Biochemist: The target is the DUF3846 domain-containing protein from Heyndrickxia sporothermodurans: MGKMTFMVVKAGLPPVIEQFEVKSEQDTYNIIKNAVGGYVEALRLSDTCTLWVNEEGKINDLKPNFQLLDRAGIPQDYVVGNVIFTGVDDNGSTVGLTEEDLKLIEKRFISRTAFQYNA

The starting minibinder is: MRRLLRYLRRFLPRGRRRARLVRVEEASADGDVVKLRATYDDGSVEHPPAMPREKAERIIREAER

Predicted complex (target, then binder):
């Protein structure tokens, strides 16, 4: 496996890009679970990028984090709690984020405002 | 609609939203972490992100209903 780059976004804090030493799929899952702090679920952001969130975060009213934007910059969903962005390959394995993934995440998926909800 | 089966549909490519799930099965495991293989009626095969064995087993049970 080796070094993998993920982006951790704790609610209320700026994104943090970190490298993790990974030896197995279990290691990647443990990193994801530790970052999120609970049972996790995946959201497909692109062919190469996954966002991991707390699967009960909205039900449990976790702290608002940020909005997910579409290509036009329009909010399509909102994110609560601590989250982590990872890469994904065609077999469903977690891999590191590329430079292009990181640029797309910052441009398209994370709004500058901490949280904006449109019911 | 079953929550776990709807979760699998998140991982379909954009052009295959109308495909129907035919089968889901365990493809591989690494400790407590399992990767599934989902087969759809258009012949496509998709691999959701790895998940805990308990969740994978619940998904398989829902698909067999």
């Amino acid at each position: 496996m080796g070094k993998m780059t993920f982006m951790v976004v704790k609610a209320g804090l700026p994104p943090v890009i970190e490298q993790f030493e990974v030896k197995s799929e279990q290691d990647t899952y443990n990193i994801i679970k530790n970052a999120v702090g609970g049972y996790v679920e995946a959201l497909r952001l692109s062919d190469t990028c996954t966002l991991w969130v707390n699967e009960e975060g909205k039900i449990n009213d976790l702290k608002p984090n940020f909005q997910l934007l579409d290509r036009a910059g329009i909010p399509q969903d909102y994110v609560v709690g601590n989250v982590i962005f990872t890469g994904v390959d065609d077999n469903g394995s977690t891999v590191g984020l590329t430079e292009e993934d990181l640029k797309l995440i910052e441009k398209r998926f994370i709004s500058r405002t901490a949280f904006q909800y449109n019911a | 609609m079953r929550r776990l089966l709807r979760y699998l549909r998140r991982f379909l490519p954009r052009g295959r939203r109308r495909a129907r799930l035919v089968r889901v099965e365990e493809a591989s495991a690494d400790g407590d972490v399992v990767k599934l293989r989902a087969t759809y009626d258009d012949g496509s095969v998709e691999h959701p992100p790895a998940m805990p064995r308990e969740k994978a087993e619940r998904i398989i049970r829902e698909a067999e209903r």

Structural biologist: Every structure here is computed, as is each verdict on whether binding rises, falls or holds.

Biochemist: Binder D32's backbone hydrogen-bonds to target Q26, and P52 rests on target Y29. Will D32T+P52W engage the target more strongly?

Structural biologist: No, less strongly, by prediction. No reliable pose emerges, so either loop substitution could be responsible.

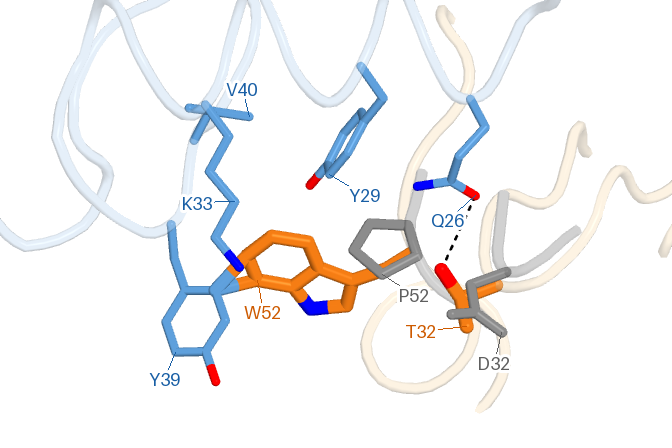
D32T+P52W near target Q26, Y29 and Y39, with old side chains gray, new ones orange and target residues blue. Only one of the repeated predictions is pictured each time, with dashes for its possible hydrogen bonds; the description keeps to bonds found in a majority of the models.

Biochemist: In the first helix, Y7 packs against target E41 and hydrogen-bonds to A42's backbone, while F11 lies against A42 and R44. Is Y7N+F11D likely to strengthen binding?

Structural biologist: No, it probably weakens it. The placement becomes uncertain, perhaps because small polar groups cannot replace the rings' packing.

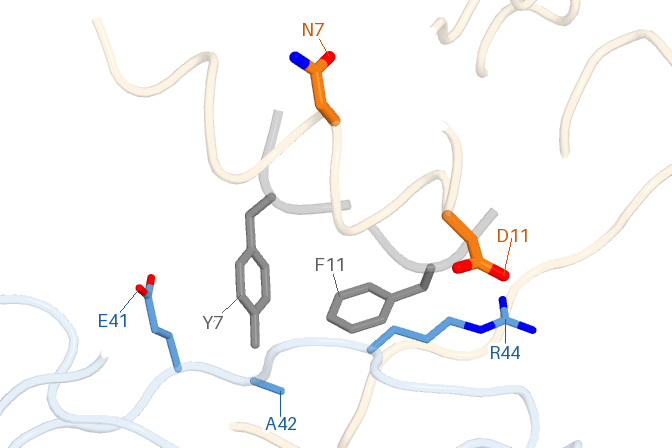
Y7N+F11D laid onto the earlier pose, beside target E41, A42 and R44.

Biochemist: R10 salt-bridges target E41 and touches A42 and L43. What happens with Y7F+R10N?

Structural biologist: Predicted binding gets weaker, with no dependable pose. Losing the hydroxyl, the positive charge or both may loosen the helix's hold.

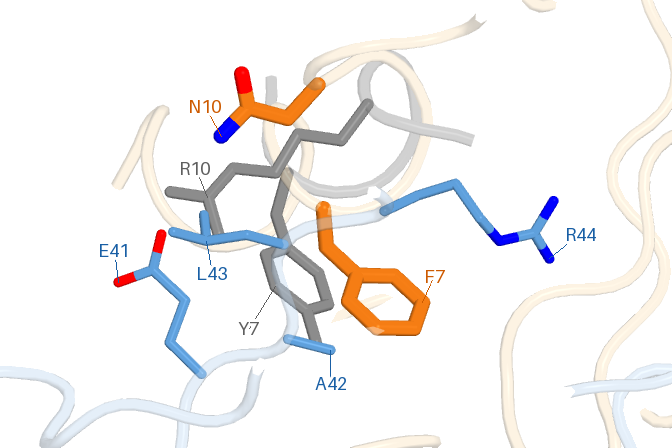
Y7F+R10N beside target E41, A42, L43 and R44.

Biochemist: Loop residue P13 has no steady contact, and P52 meets target Y29. Will P13F+P52V bind more strongly?

Structural biologist: No, the prediction is weaker binding and an unsettled pose. Either proline might help shape its loop.

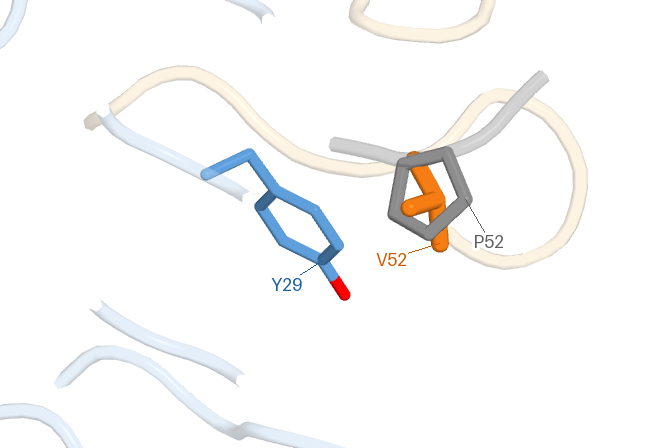
P52V beside target Y29.

Biochemist: Is Y7H+R14Q likely to help? Y7 holds target E41 and A42, while R14 makes no lasting contact.

Structural biologist: No, it probably weakens binding. The docking is unclear; histidine may be too short to stand in for tyrosine.

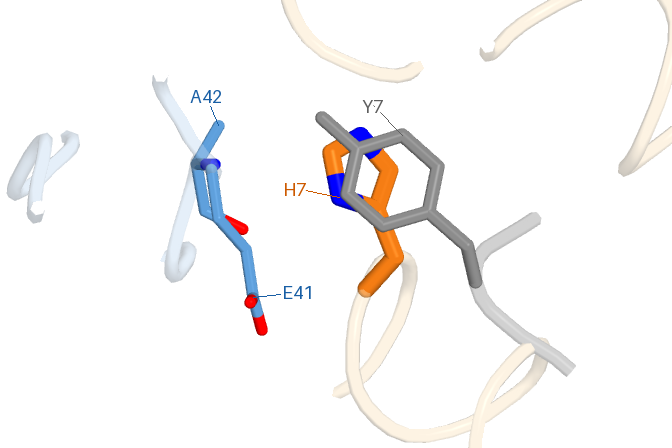
Y7H beside target E41 and A42.

Biochemist: What happens with F11L+D32E, where F11 covers target A42 and R44, and D32's backbone bonds to Q26?

Structural biologist: Predicted binding improves, making this the incumbent. L11 packs against target A42 and L43. E32 adds a hydrogen bond to Q26, packing on Q26 and Y29, and a salt bridge to K33. Its longer reach may help, although binder R10 loses its bonds to E41 and A42.

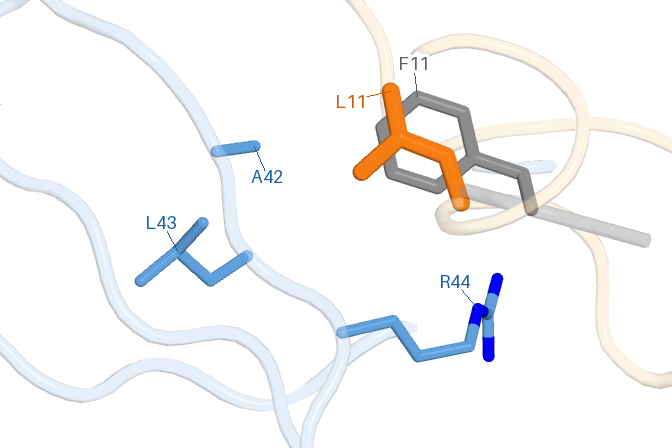
F11L beside target A42, L43 and R44.

Biochemist: E32 now holds target Q26, Y29 and K33, and H47 leans on N91. Will E32L+H47L engage more strongly?

Structural biologist: No, far less strongly in the prediction, with no trustworthy pose. Leucine offers these polar neighbours neither charge nor side-chain hydrogen bonds, which may explain it.

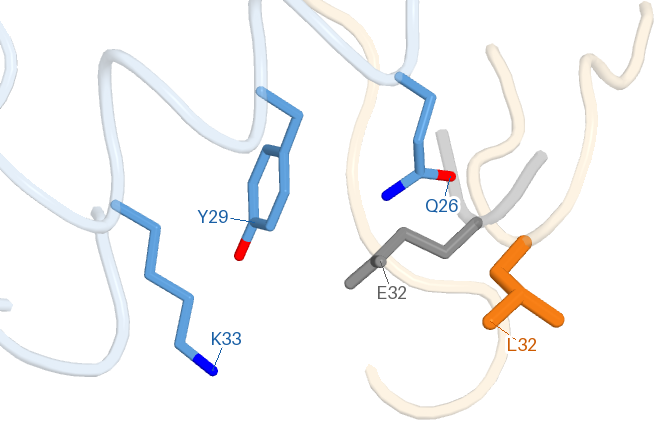
E32L near target Q26, Y29 and K33.

Biochemist: A50 touches target E25 and pairs backbones with G92, while P52 sits on Y29. Is A50V+P52R likely to strengthen binding?

Structural biologist: Yes, likely, and it becomes the incumbent. V50 keeps alanine's contacts and reaches target Y29. R52 bonds to Y29 through its backbone, packs against Y39 and salt-bridges E55. Fuller packing and complementary charge could both contribute.

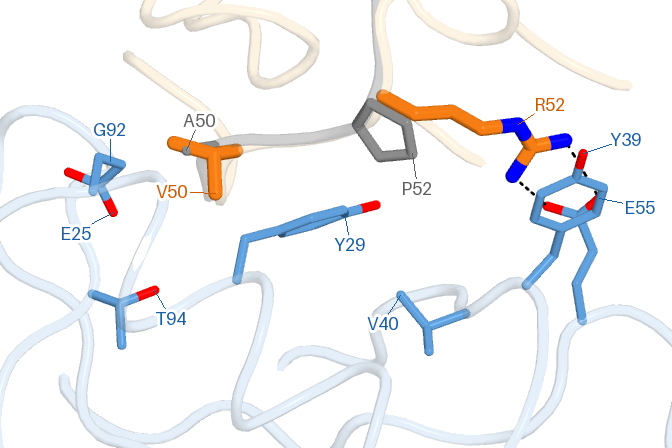
A50V+P52R among target E25, Y29, Y39, E55 and G92.

Biochemist: Strand residue D30 touches target E25 and bonds to Q26's backbone; E32 pairs with K33. What happens with D30K+E32Q?

Structural biologist: Predicted binding gets much weaker, and no clear pose remains. Lysine cannot accept a backbone hydrogen bond as aspartate can, and glutamine cannot form the salt bridge; either may matter.

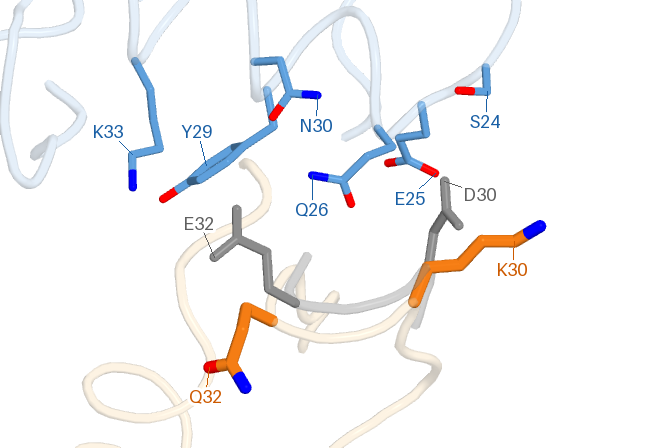
D30K+E32Q near target E25, Q26 and K33.

Biochemist: R10 now only grazes target R44, while L11 packs against A42 and L43. Will R10K+L11H bind more strongly?

Structural biologist: No, less strongly, as modelled. K10 finds no steady partner. H11 still meets target L43 and bonds to the backbones of A42 and R44, so the contacts don't readily explain the decline.

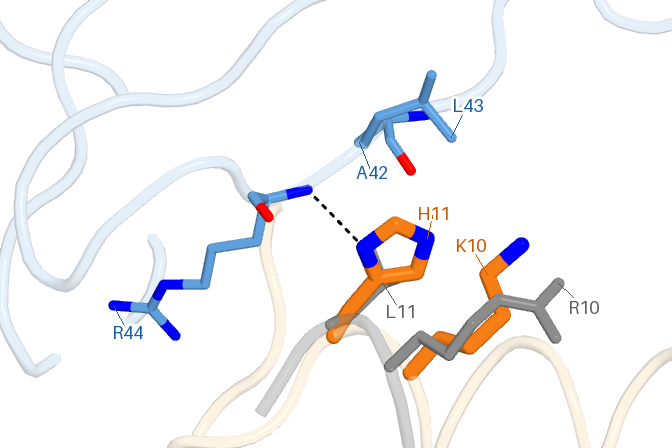
R10K+L11H beside target A42, L43 and R44.

Biochemist: L12 brushes target R44, and K55, in the second helix, salt-bridges E41 and E55. Is L12F+K55L likely to help?

Structural biologist: No, it probably weakens binding. F12 remains peripheral and L55 loses both bridges, suggesting that this acidic patch prefers a positive partner.

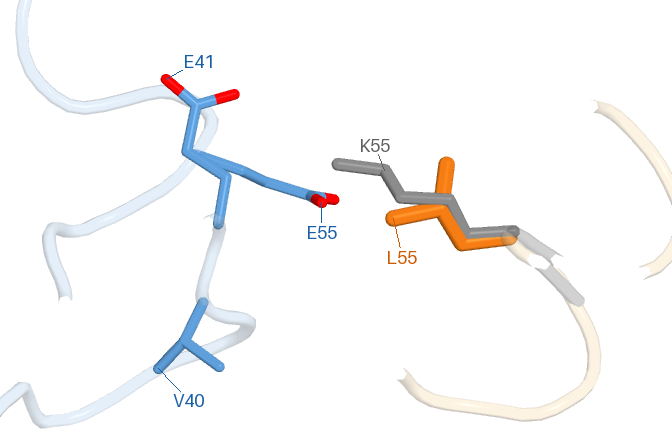
K55L near target V40, E41 and E55.

Biochemist: What happens with Y7E+E32R, given Y7's hold on target E41 and A42, and E32's on Q26, Y29 and K33?

Structural biologist: Predicted binding gets far weaker. E7 disengages and R32 only skims Q26. Each plausibly meets a like charge on the target, E41 and K33 respectively.

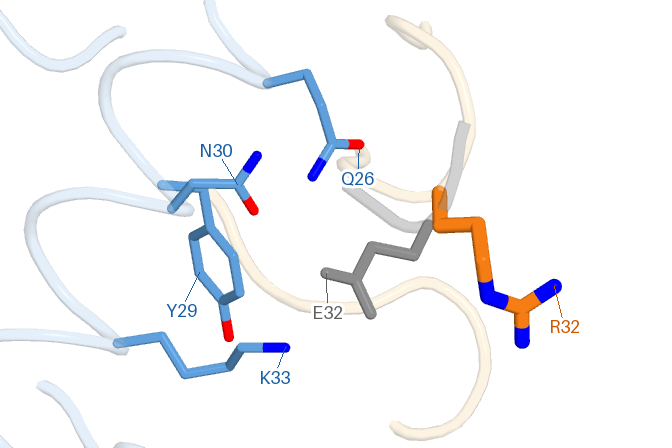
E32R near target Q26, Y29 and K33.

Biochemist: Strand residue K35 hydrogen-bonds to target N91 and S93, and V50 fits against E25 and Y29. Will K35S+V50I engage more strongly?

Structural biologist: No, much less strongly by prediction, without a credible pose. Serine may fall short, or isoleucine may crowd the backbone pairing with target G92.

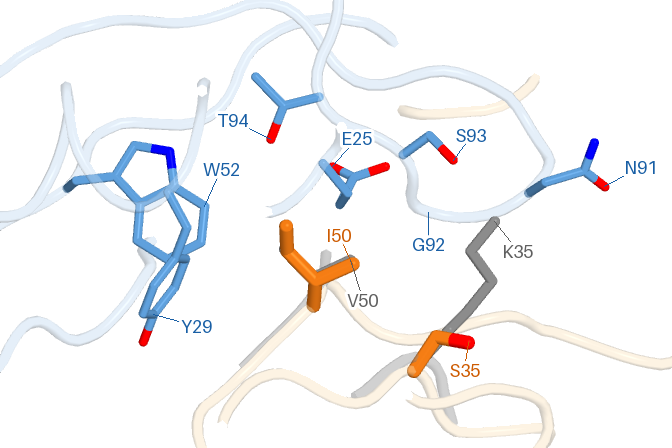
K35S+V50I laid onto the earlier pose, near target E25, Y29, G92 and S93.

Biochemist: Is Y7L+E32K likely to strengthen binding? It replaces the partners of target E41 and A42, and of Q26, Y29 and K33.

Structural biologist: No, it probably weakens it greatly. L7 makes no stable contact and K32 hardly reaches Q26, though binder K35 gains a bridge to target E25. Hydrophobicity alone seems insufficient at position 7, and K33 may repel the lysine.

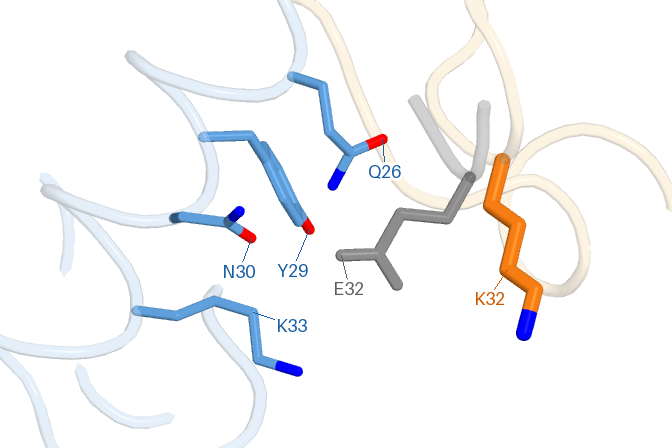
E32K near target Q26, Y29 and K33.

Biochemist: L11 lies against target A42 and L43, and E32 still bridges to K33. What happens with L11F+E32G?

Structural biologist: Predicted binding improves, giving a new incumbent. F11 packs against target A42 and R44, and binder R10 regains its bonds to E41 and A42. G32 scarcely touches Q26, and binder R14 nears the like-charged target R71. The restored helix contacts, or glycine's flexibility in the loop, may outweigh those costs.

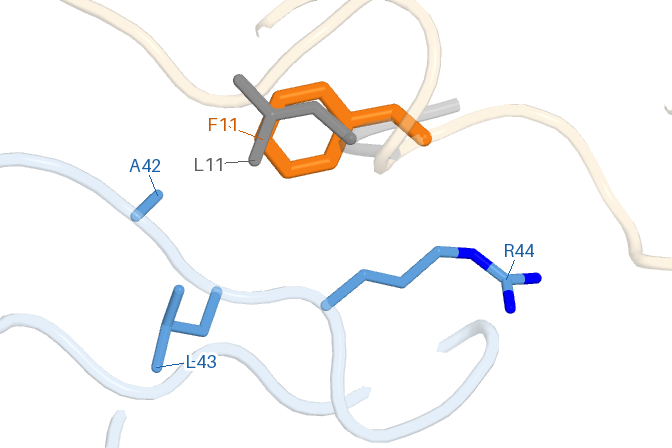
L11F beside target A42, L43 and R44.

Biochemist: F11 covers target A42 and R44, and D30 bonds to the backbones of E25 and Q26. Will F11M+D30Q bind more strongly?

Structural biologist: No, far less strongly, as predicted. M11 packs only against A42, though its backbone bonds to R44. Q30 keeps just the E25 bond, and binder R10 loses its bond to A42. Both sites seem less well fitted.

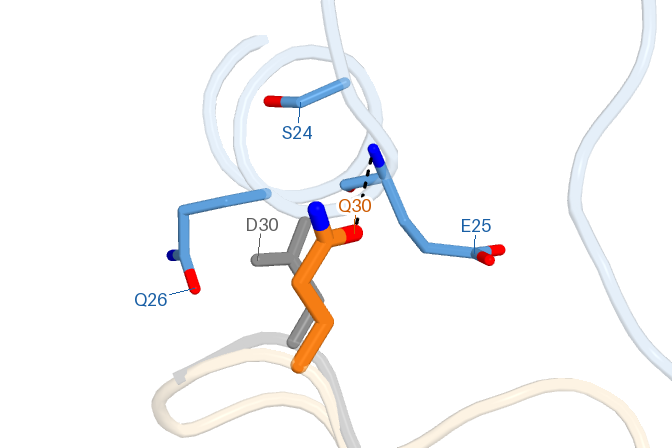
D30Q beside target S24, E25 and Q26.

Biochemist: Which design is best overall?

Structural biologist: The incumbent carrying D32G+A50V+P52R, with F11 restored. Its modelled interface is confident, and it is predicted to bind far better than the start: MRRLLRYLRRFLPRGRRRARLVRVEEASADGGVVKLRATYDDGSVEHPPVMRREKAERIIREAER

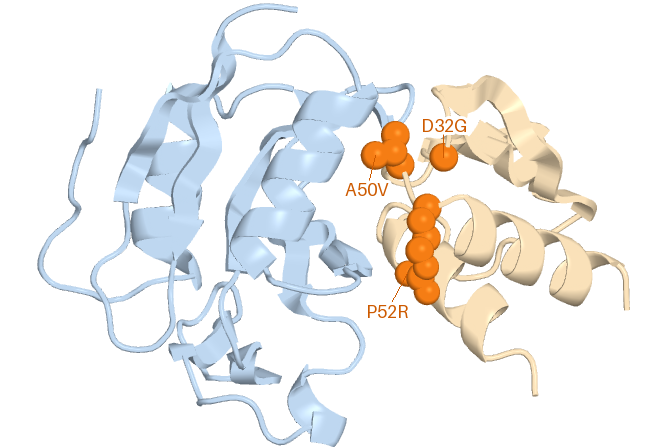
The final complex, with the target pale blue, the binder pale orange and side chains that differ from the start as orange spheres.

Biochemist: What does this target want from a binder?

Structural biologist: Substitutions came in pairs, so individual preferences are inferred. Along target E41 to R44, the predictions favor tyrosine at binder position 7, arginine at 10 and a hydrophobic residue at 11, phenylalanine in the best design. They favor D30 against the backbone of target E25 and Q26, V33 and a compact V50 against Y29, P49 against W52, and K35 and H47 along D90 to S93. Positive residues at 52 and 55 suit target E55.

Position 32 can apparently be acidic or glycine. The predictions argue against positive charge there, against replacing Y7 or D30, and against removing the charge of K35 or K55.